# Reviewing a minibinder against a Bacteroidota inorganic diphosphatase

The target was an inorganic diphosphatase from Bacteroidota, an enzyme that splits pyrophosphate into phosphate. The site combined its C-terminal helix and tail, a glycine-rich loop and neighboring strands. All structures and binding outcomes here were computed, and none was measured.

Target sequence, possibly one domain of the protein: METITAIVETPKGSNAKYNYDEQHNGFKLKKLLPAGMVFPFDFGFIPSTRGGDGDPLDVIILSEIKSFPGCIMDCRLIGAITASQSAKGKTVRNDRLLAVPLASQLFETIRSINNLPKDIITQLESFFINYNKLEGKTFKPLKHIGAQQALKLIKTNIQ

Starting 80-residue minibinder: DEELKEAKRVLDMMYNILQDMRKLLEALRELNRLNPGDEDIKRLIEIVDEARFKFMQGYQKFEIKVDELEKELKARRRRQ

Here is the predicted structure of the unmutated complex.
Amino acid sequence: METITAIVETPKGSNAKYNYDEQHNGFKLKKLLPAGMVFPFDFGFIPSTRGGDGDPLDVIILSEIKSFPGCIMDCRLIGAITASQSAKGKTVRNDRLLAVPLASQLFETIRSINNLPKDIITQLESFFINYNKLEGKTFKPLKHIGAQQALKLIKTNIQ
Amino acid sequence: DEELKEAKRVLDMMYNILQDMRKLLEALRELNRLNPGDEDIKRLIEIVDEARFKFMQGYQKFEIKVDELEKELKARRRRQ
């Protein structure tokens, strides 16, 4: 079992996107989501990583918990959705790690992305496809990888 | 199939190079901790880390190409 530390940027249910702002050492209101959209789960990052877009690796934190910007969680890594993002003729990696907080009771038995109901994965992919499309970006899911390969992905991107 | 195996071997080699660059950075960061105020060590860390980042971007682009090859080969098998 692979345990990671994640920091929440945008909490589950938010219609506003927050990003960590290094200059002010806080979480900045970045934008509002299009009407009718909210984040389906806590969305954050893995500290001390630098993904293909130059920002820390993103993580979707699956649980019954609704957190807040800046919440630090110890999570079990369960896999990733590898992906690319294209905008203005440029394409970069934009992967989505998947993790479950160690404190979660409802998701306690989920050890791998393969243990998730397929509809959850489809809904997550559709959310990011639609979210990016409405922002003039193309989000392309590539494949689903398990916890071991997701740990390798993190190690590839450690700064 | 042989082409895919060789591509995966190249990916493994690139991953190992990335881990070696991380080990070099860990050593440089230890040298920096032991020699506070040495701007040459700080500059070297910046150079090596940026080289690592650029190499990592290339590794991930190649990984996408390998995934595309694998998907194409699986599609061919289903049509046969």

The binder's first helix lay along the target's C-terminal end, near Lys152 and Ile158. Its second helix also reached that end, and ran past the target's Arg50 to Gly54 loop toward strand residues Arg93, Leu142 and Lys143. Each round applied one or two binder swaps to the working design, the best so far, and was compared with it.

## Round 1: Y15K/Q19T

With Y15K/Q19T, predicted affinity fell sharply. In the first helix, Tyr15 had rested against the target's Lys152, while Gln19 only grazed its Lys155 and Thr156. The variant could not be placed reliably on the target. Replacing an aromatic ring with a positive charge beside a lysine was a plausible cause, although the two swaps were not separated.

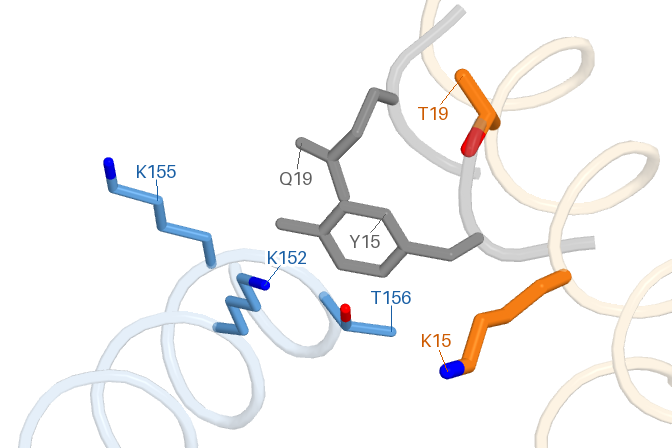
Y15K/Q19T near target Lys152, Lys155 and Thr156, with old side chains in gray, new ones in orange and target residues in blue. The close-ups each come from a single predicted structure, whose polar contacts are dashed; the text goes by what most predictions agree on, which may be fewer bonds.

## Round 2: Y59K

Y59K was predicted to be very harmful. Tyr59, in the second helix, had leaned on the target's Thr156, and with lysine there no dependable binding arrangement emerged. A broad ring can cover a threonine's methyl group, whereas a flexible, charged chain probably made a poor substitute.

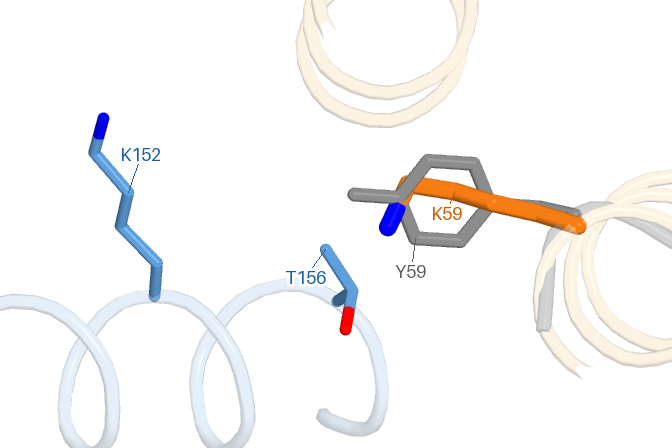
Y59K beside target Lys152 and Thr156.

## Round 3: R29M/R52H

Predicted affinity was far lower for R29M/R52H. Arg52, in the second helix, had donated a hydrogen bond to the backbone of the target's Ile158, and Arg29, in the first, had brushed its terminal Gln159. The variant's position on the target was uncertain. Histidine may have been too short for that bond, but both swaps removed positive charge near the tail, and either could have mattered.

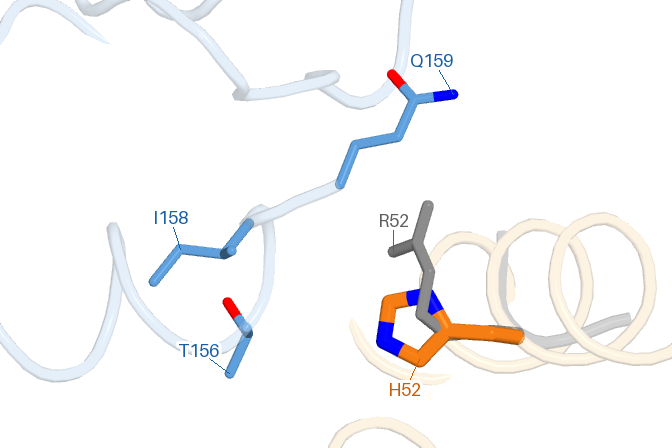
R52H with target Thr156, Ile158 and Gln159.

## Round 4: R22N

R22N lowered predicted affinity. Arg22, in the first helix, had lain against the target's Ile158, whereas asparagine only skimmed that residue and Lys155. Binder Tyr15 gained contact with target Lys155, and binder Arg52 bonded to the backbone of target Thr156, without making up the difference. Arginine's long, flexible stem seemed to suit the isoleucine better than a short amide.

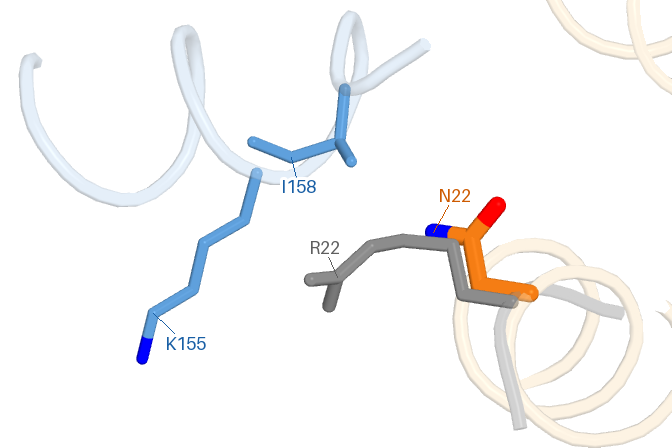
R22N next to target Lys155 and Ile158.

## Round 5: R29F

The swap R29F was expected to hurt. Arg29's light touch on the target's Gln159 disappeared, and phenylalanine found no lasting partner. So faint a contact hardly explained the result, though a positive charge may have been useful near the end of the target chain.

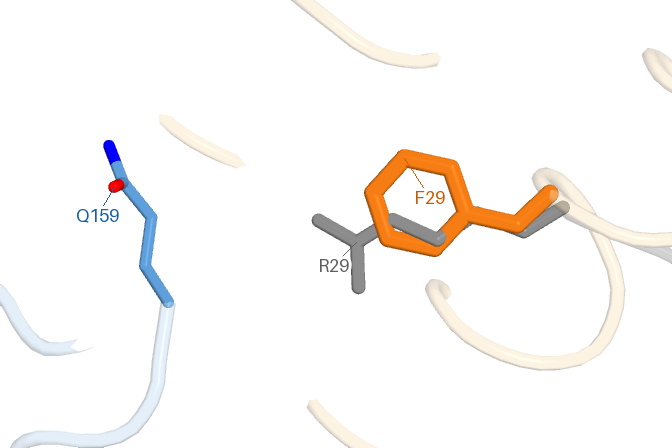
R29F near target Gln159.

## Round 6: Y15G

Y15G brought a steep decrease in predicted affinity. It removed the ring that had met the target's Lys152, and the complex could no longer be modelled with confidence. This single swap showed that Tyr15 mattered in its own right. Lost surface against the lysine's hydrocarbon stem was a likely reason, perhaps compounded by glycine's tendency to loosen helices.

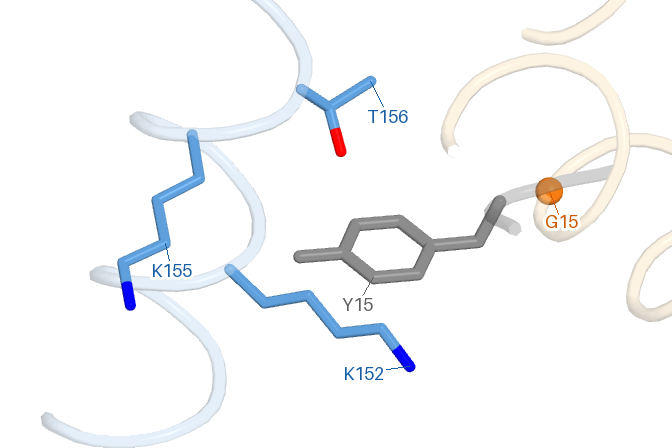
Y15G facing target Lys152, Lys155 and Thr156.

## Round 7: R22W

Predicted affinity dropped heavily with R22W. Arginine's contact with the target's Ile158 gave way to a model with no trustworthy placement. Since small, polar asparagine and bulky, hydrophobic tryptophan both fared worse, the position appeared to favor arginine's particular mix of reach, flexibility and charge.

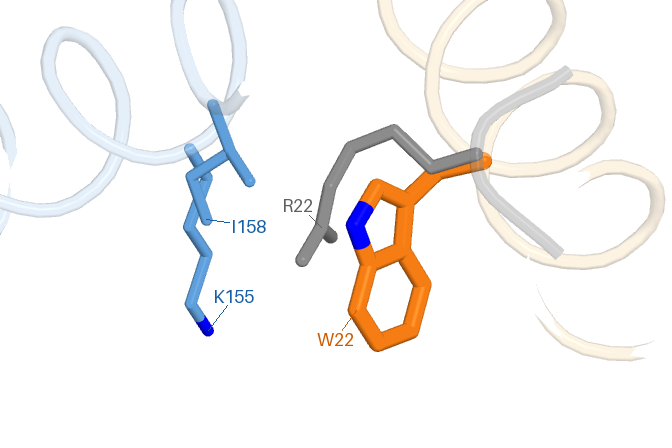
R22W alongside target Lys155 and Ile158.

## Round 8: R52K

R52K increased predicted affinity and became the working design. Lysine kept the hydrogen bond to the backbone of the target's Ile158, and binder Gln60 gained contact with target Thr156. Unlike the histidine tried earlier, lysine preserved a long, positively charged donor. Its smaller tip may have let the second helix settle more snugly, though the contacts did not establish this.

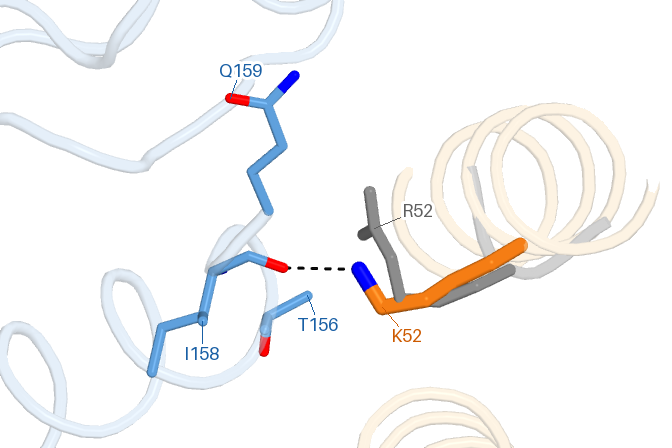
R52K with target Thr156, Ile158 and Gln159.

## Round 9: Q57H

Q57H was predicted to be harmful. Gln57, in the second helix, had hydrogen-bonded to the backbone of Gly52 in the target's loop. Histidine lost that bond and made only glancing contact with target Thr91, while binder Tyr15 picked up target Lys155. Glycine leaves its backbone accessible, and a flexible amide probably met it at a better angle than a rigid ring could.

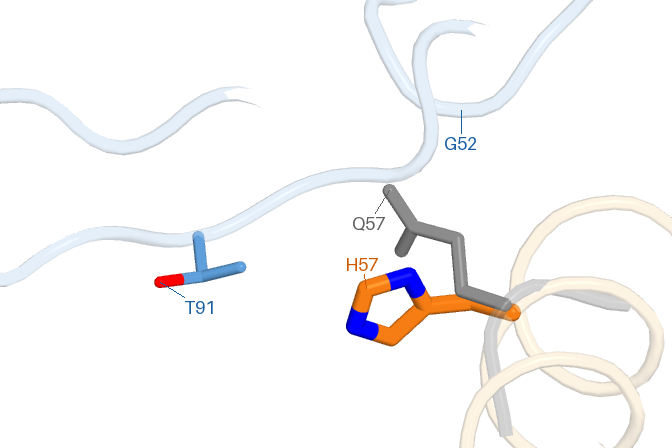
Q57H near target Gly52 and Thr91.

## Round 10: M56N

Predicted affinity fell with M56N. Met56, in the second helix, had pressed against the target's Thr156. Asparagine retained that contact and added hydrogen bonds to the Thr156 backbone and to target Asn157. Binder Leu18 and Lys52 also engaged Thr156, while Gln60 let go of it.

The added bonds therefore brought no net benefit. A polar group gives up bonds to water when it enters an interface, so methionine's nonpolar bulk may have been worth more here.

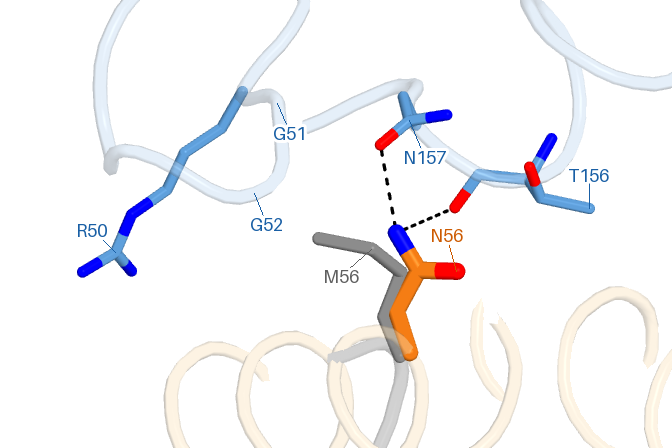
M56N with target Arg50, Gly51, Gly52, Thr156 and Asn157.

## Round 11: Q60D/I64M

For Q60D/I64M, both in the second helix, predicted affinity was lower. Gln60 had touched the target's Arg93 and Thr156, with a backbone hydrogen bond to Arg93. Aspartate stayed against Arg93 and formed a salt bridge, but lost the hydrogen bond and the reach to Thr156. Met64 met target Arg93 and Leu142 just as isoleucine had.

In the first helix, Asp12, Tyr15 and Leu18 gained contacts with target Lys152, Lys155 and Thr156, respectively. Shortening residue 60 was the likelier cost, though it was not tested alone.

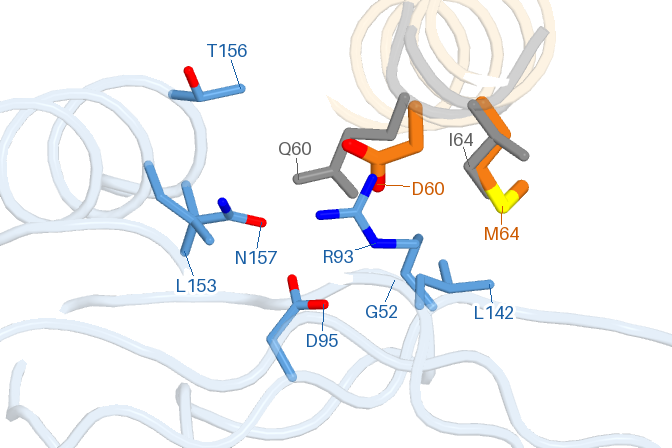
Q60D/I64M among target Gly52, Arg93, Asp95, Leu142, Leu153, Thr156 and Asn157.

## Round 12: E50K/F53K

E50K/F53K was expected to hurt badly. In the second helix, Glu50 had formed a salt bridge with the target's Arg50, and Phe53 had covered its Arg50, Gly52 and Gly54. No convincing complex was obtained with the lysines. Together they placed positive charge beside an arginine and removed a flat ring from a glycine-rich surface, and either change could have been responsible.

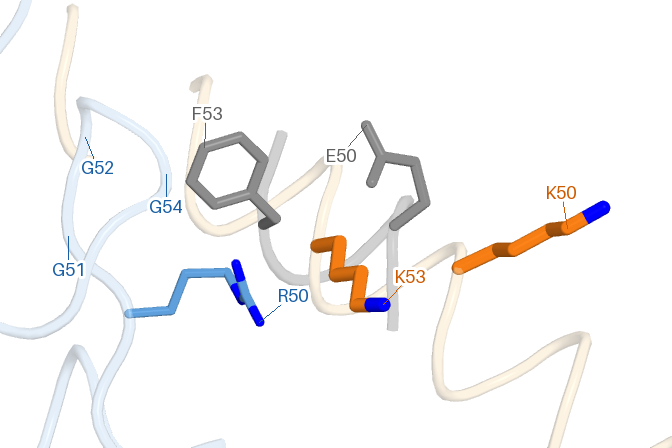
E50K/F53K at target Arg50, Gly51, Gly52 and Gly54.

## Round 13: E63M

A large fall in predicted affinity followed E63M. Glu63, in the second helix, had paired with the target's Arg93 through a salt bridge, and the methionine variant had no well-defined place on the target. Methionine offered similar length without the charge, which suggested that the carboxylate was the important feature.

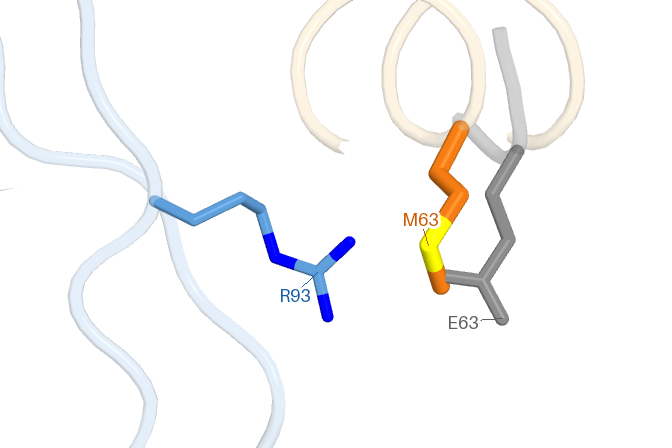
E63M beside target Arg93.

## Round 14: R29E/F53M

R29E/F53M decreased predicted affinity greatly. It reversed the binder's charge near the target's Gln159 and took the Phe53 ring off the target loop, leaving the docking uncertain. Methionine may have lacked the flat face that the glycines suited. However, replacing Arg29 alone had already been unfavorable, so the loss could not be assigned to residue 53.

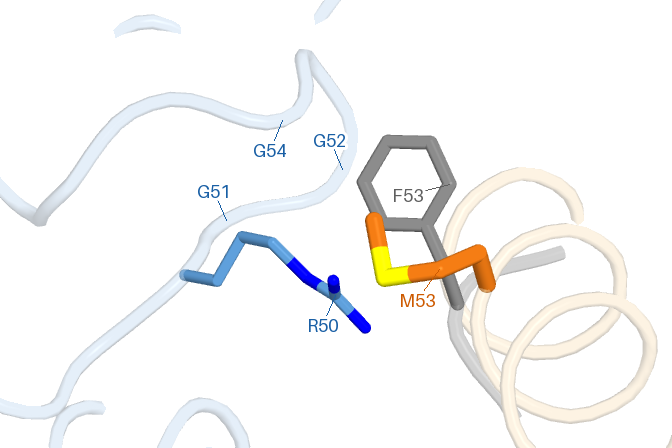
F53M over target Arg50, Gly51, Gly52 and Gly54.

## Round 15: D12R/Y15Q

With D12R/Y15Q, predicted affinity was much lower. Asp12 had started in a salt bridge with the target's Lys152 but by now only grazed it, while Tyr15 still rested there. Neither replacement kept a stable contact, and binder Met56 and Gln60 both lost target Thr156, so the disturbance extended to the second helix. This fitted a need for the ring at 15, although repulsion between Arg12 and the target lysine may have contributed.

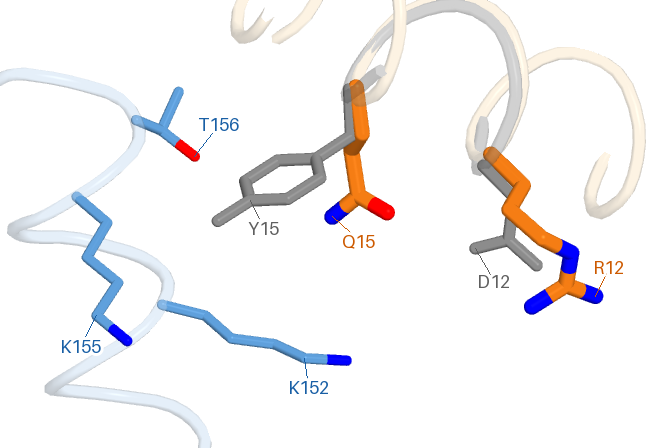
D12R/Y15Q near target Lys152, Lys155 and Thr156.

## Round 16: Q19M/I64M

Predicted affinity rose with Q19M/I64M, and both swaps joined R52K in the working design. Gln19 had by then been hydrogen-bonding to the backbone of the target's Lys155, whereas methionine only brushed Lys155 and Thr156. Met64 kept isoleucine's contacts with target Arg93 and Leu142, and binder Leu18 came against target Thr156.

Better nonpolar packing might have outweighed the lost bond, but the contacts gave no clear explanation, and neither swap could take sole credit. The presence of Met64 here did strengthen the suspicion that Q60D had caused the earlier decline.

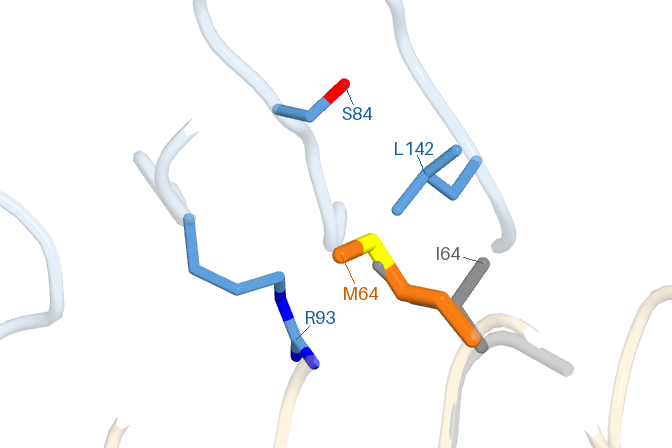
I64M with target Ser84, Arg93 and Leu142.

## Round 17: D49K

D49K left predicted affinity about the same and was not carried forward. Asp49, in the second helix, had been in marginal contact with the target's Arg50 and Gln159, while lysine settled against Gln159. Tolerance of a charge reversal suggested that this position contributed little.

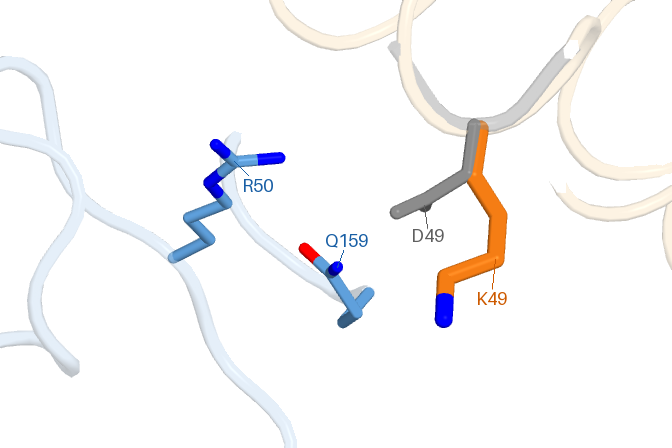
D49K near target Arg50 and Gln159.

## Round 18: E39Q/D49K

E39Q/D49K was predicted to be harmless but no help, and the working design stood. Lys49 again lay against the target's Gln159. Residue 39, in the second helix, made no persistent target contact as either glutamate or glutamine, consistent with its charge mattering little.

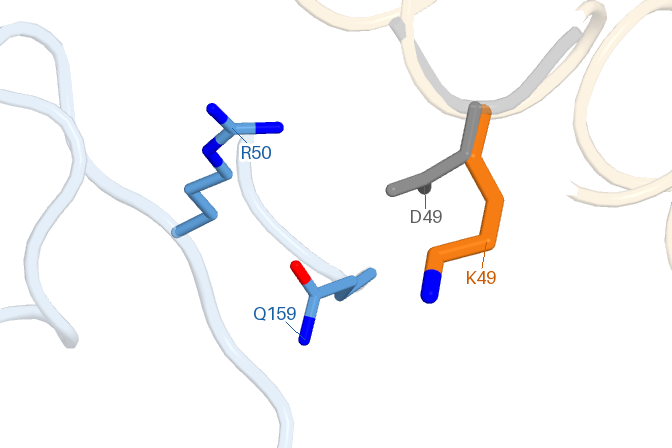
D49K, from the E39Q/D49K variant, beside target Arg50 and Gln159.

## The resulting design

The best design carried Q19M/R52K/I64M. Its interface was modelled with confidence, and its predicted affinity was far higher than that of the starting design.

Final sequence: DEELKEAKRVLDMMYNILMDMRKLLEALRELNRLNPGDEDIKRLIEIVDEAKFKFMQGYQKFEMKVDELEKELKARRRRQ

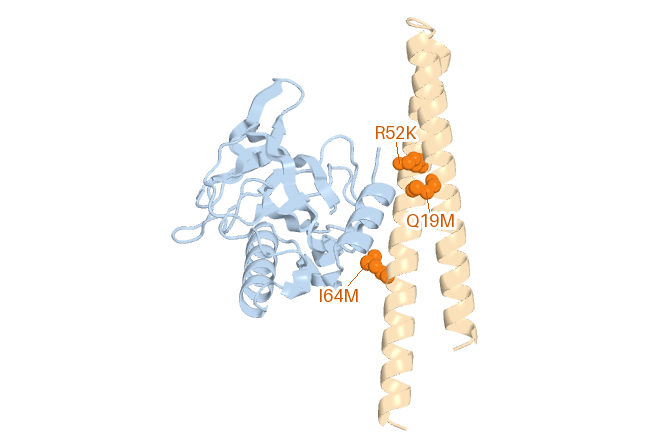
The whole final complex, with the target in pale blue, the binder in pale orange and side chains that differ from the start as orange spheres.

## What this target wants from a binder

Along the target's C-terminal helix, the predictions favored aromatic and nonpolar cover, with binder Tyr15 on Lys152, and binder Met56 and Tyr59 on Thr156. At the target's tail they favored long, positive side chains: Arg22 against Ile158, Lys52 bonded to the Ile158 backbone, and Arg29, which in the final model bonded to the Gln159 backbone.

At the target's glycine-rich loop, the preferred binder residues were Gln57 as a backbone partner, Phe53 as a flat cover and Glu50 opposite Arg50, though the last two were changed only in paired swaps. Target Arg93 was best served by the binder's acidic Glu63, flanked by Gln60 and Met64. The methionines at binder positions 19 and 64 were favored as a pair. Binder Leu18 on Thr156 and Asp67 opposite Lys143 completed the modelled interface but were never varied.

The predictions argued against removing the binder's interface rings, neutralizing Glu63, putting aromatics at 22, 29 or 57, or shortening Met56 or Gln60 for the sake of a new polar bond. Binder positions 39 and 49 appeared to leave room for variation.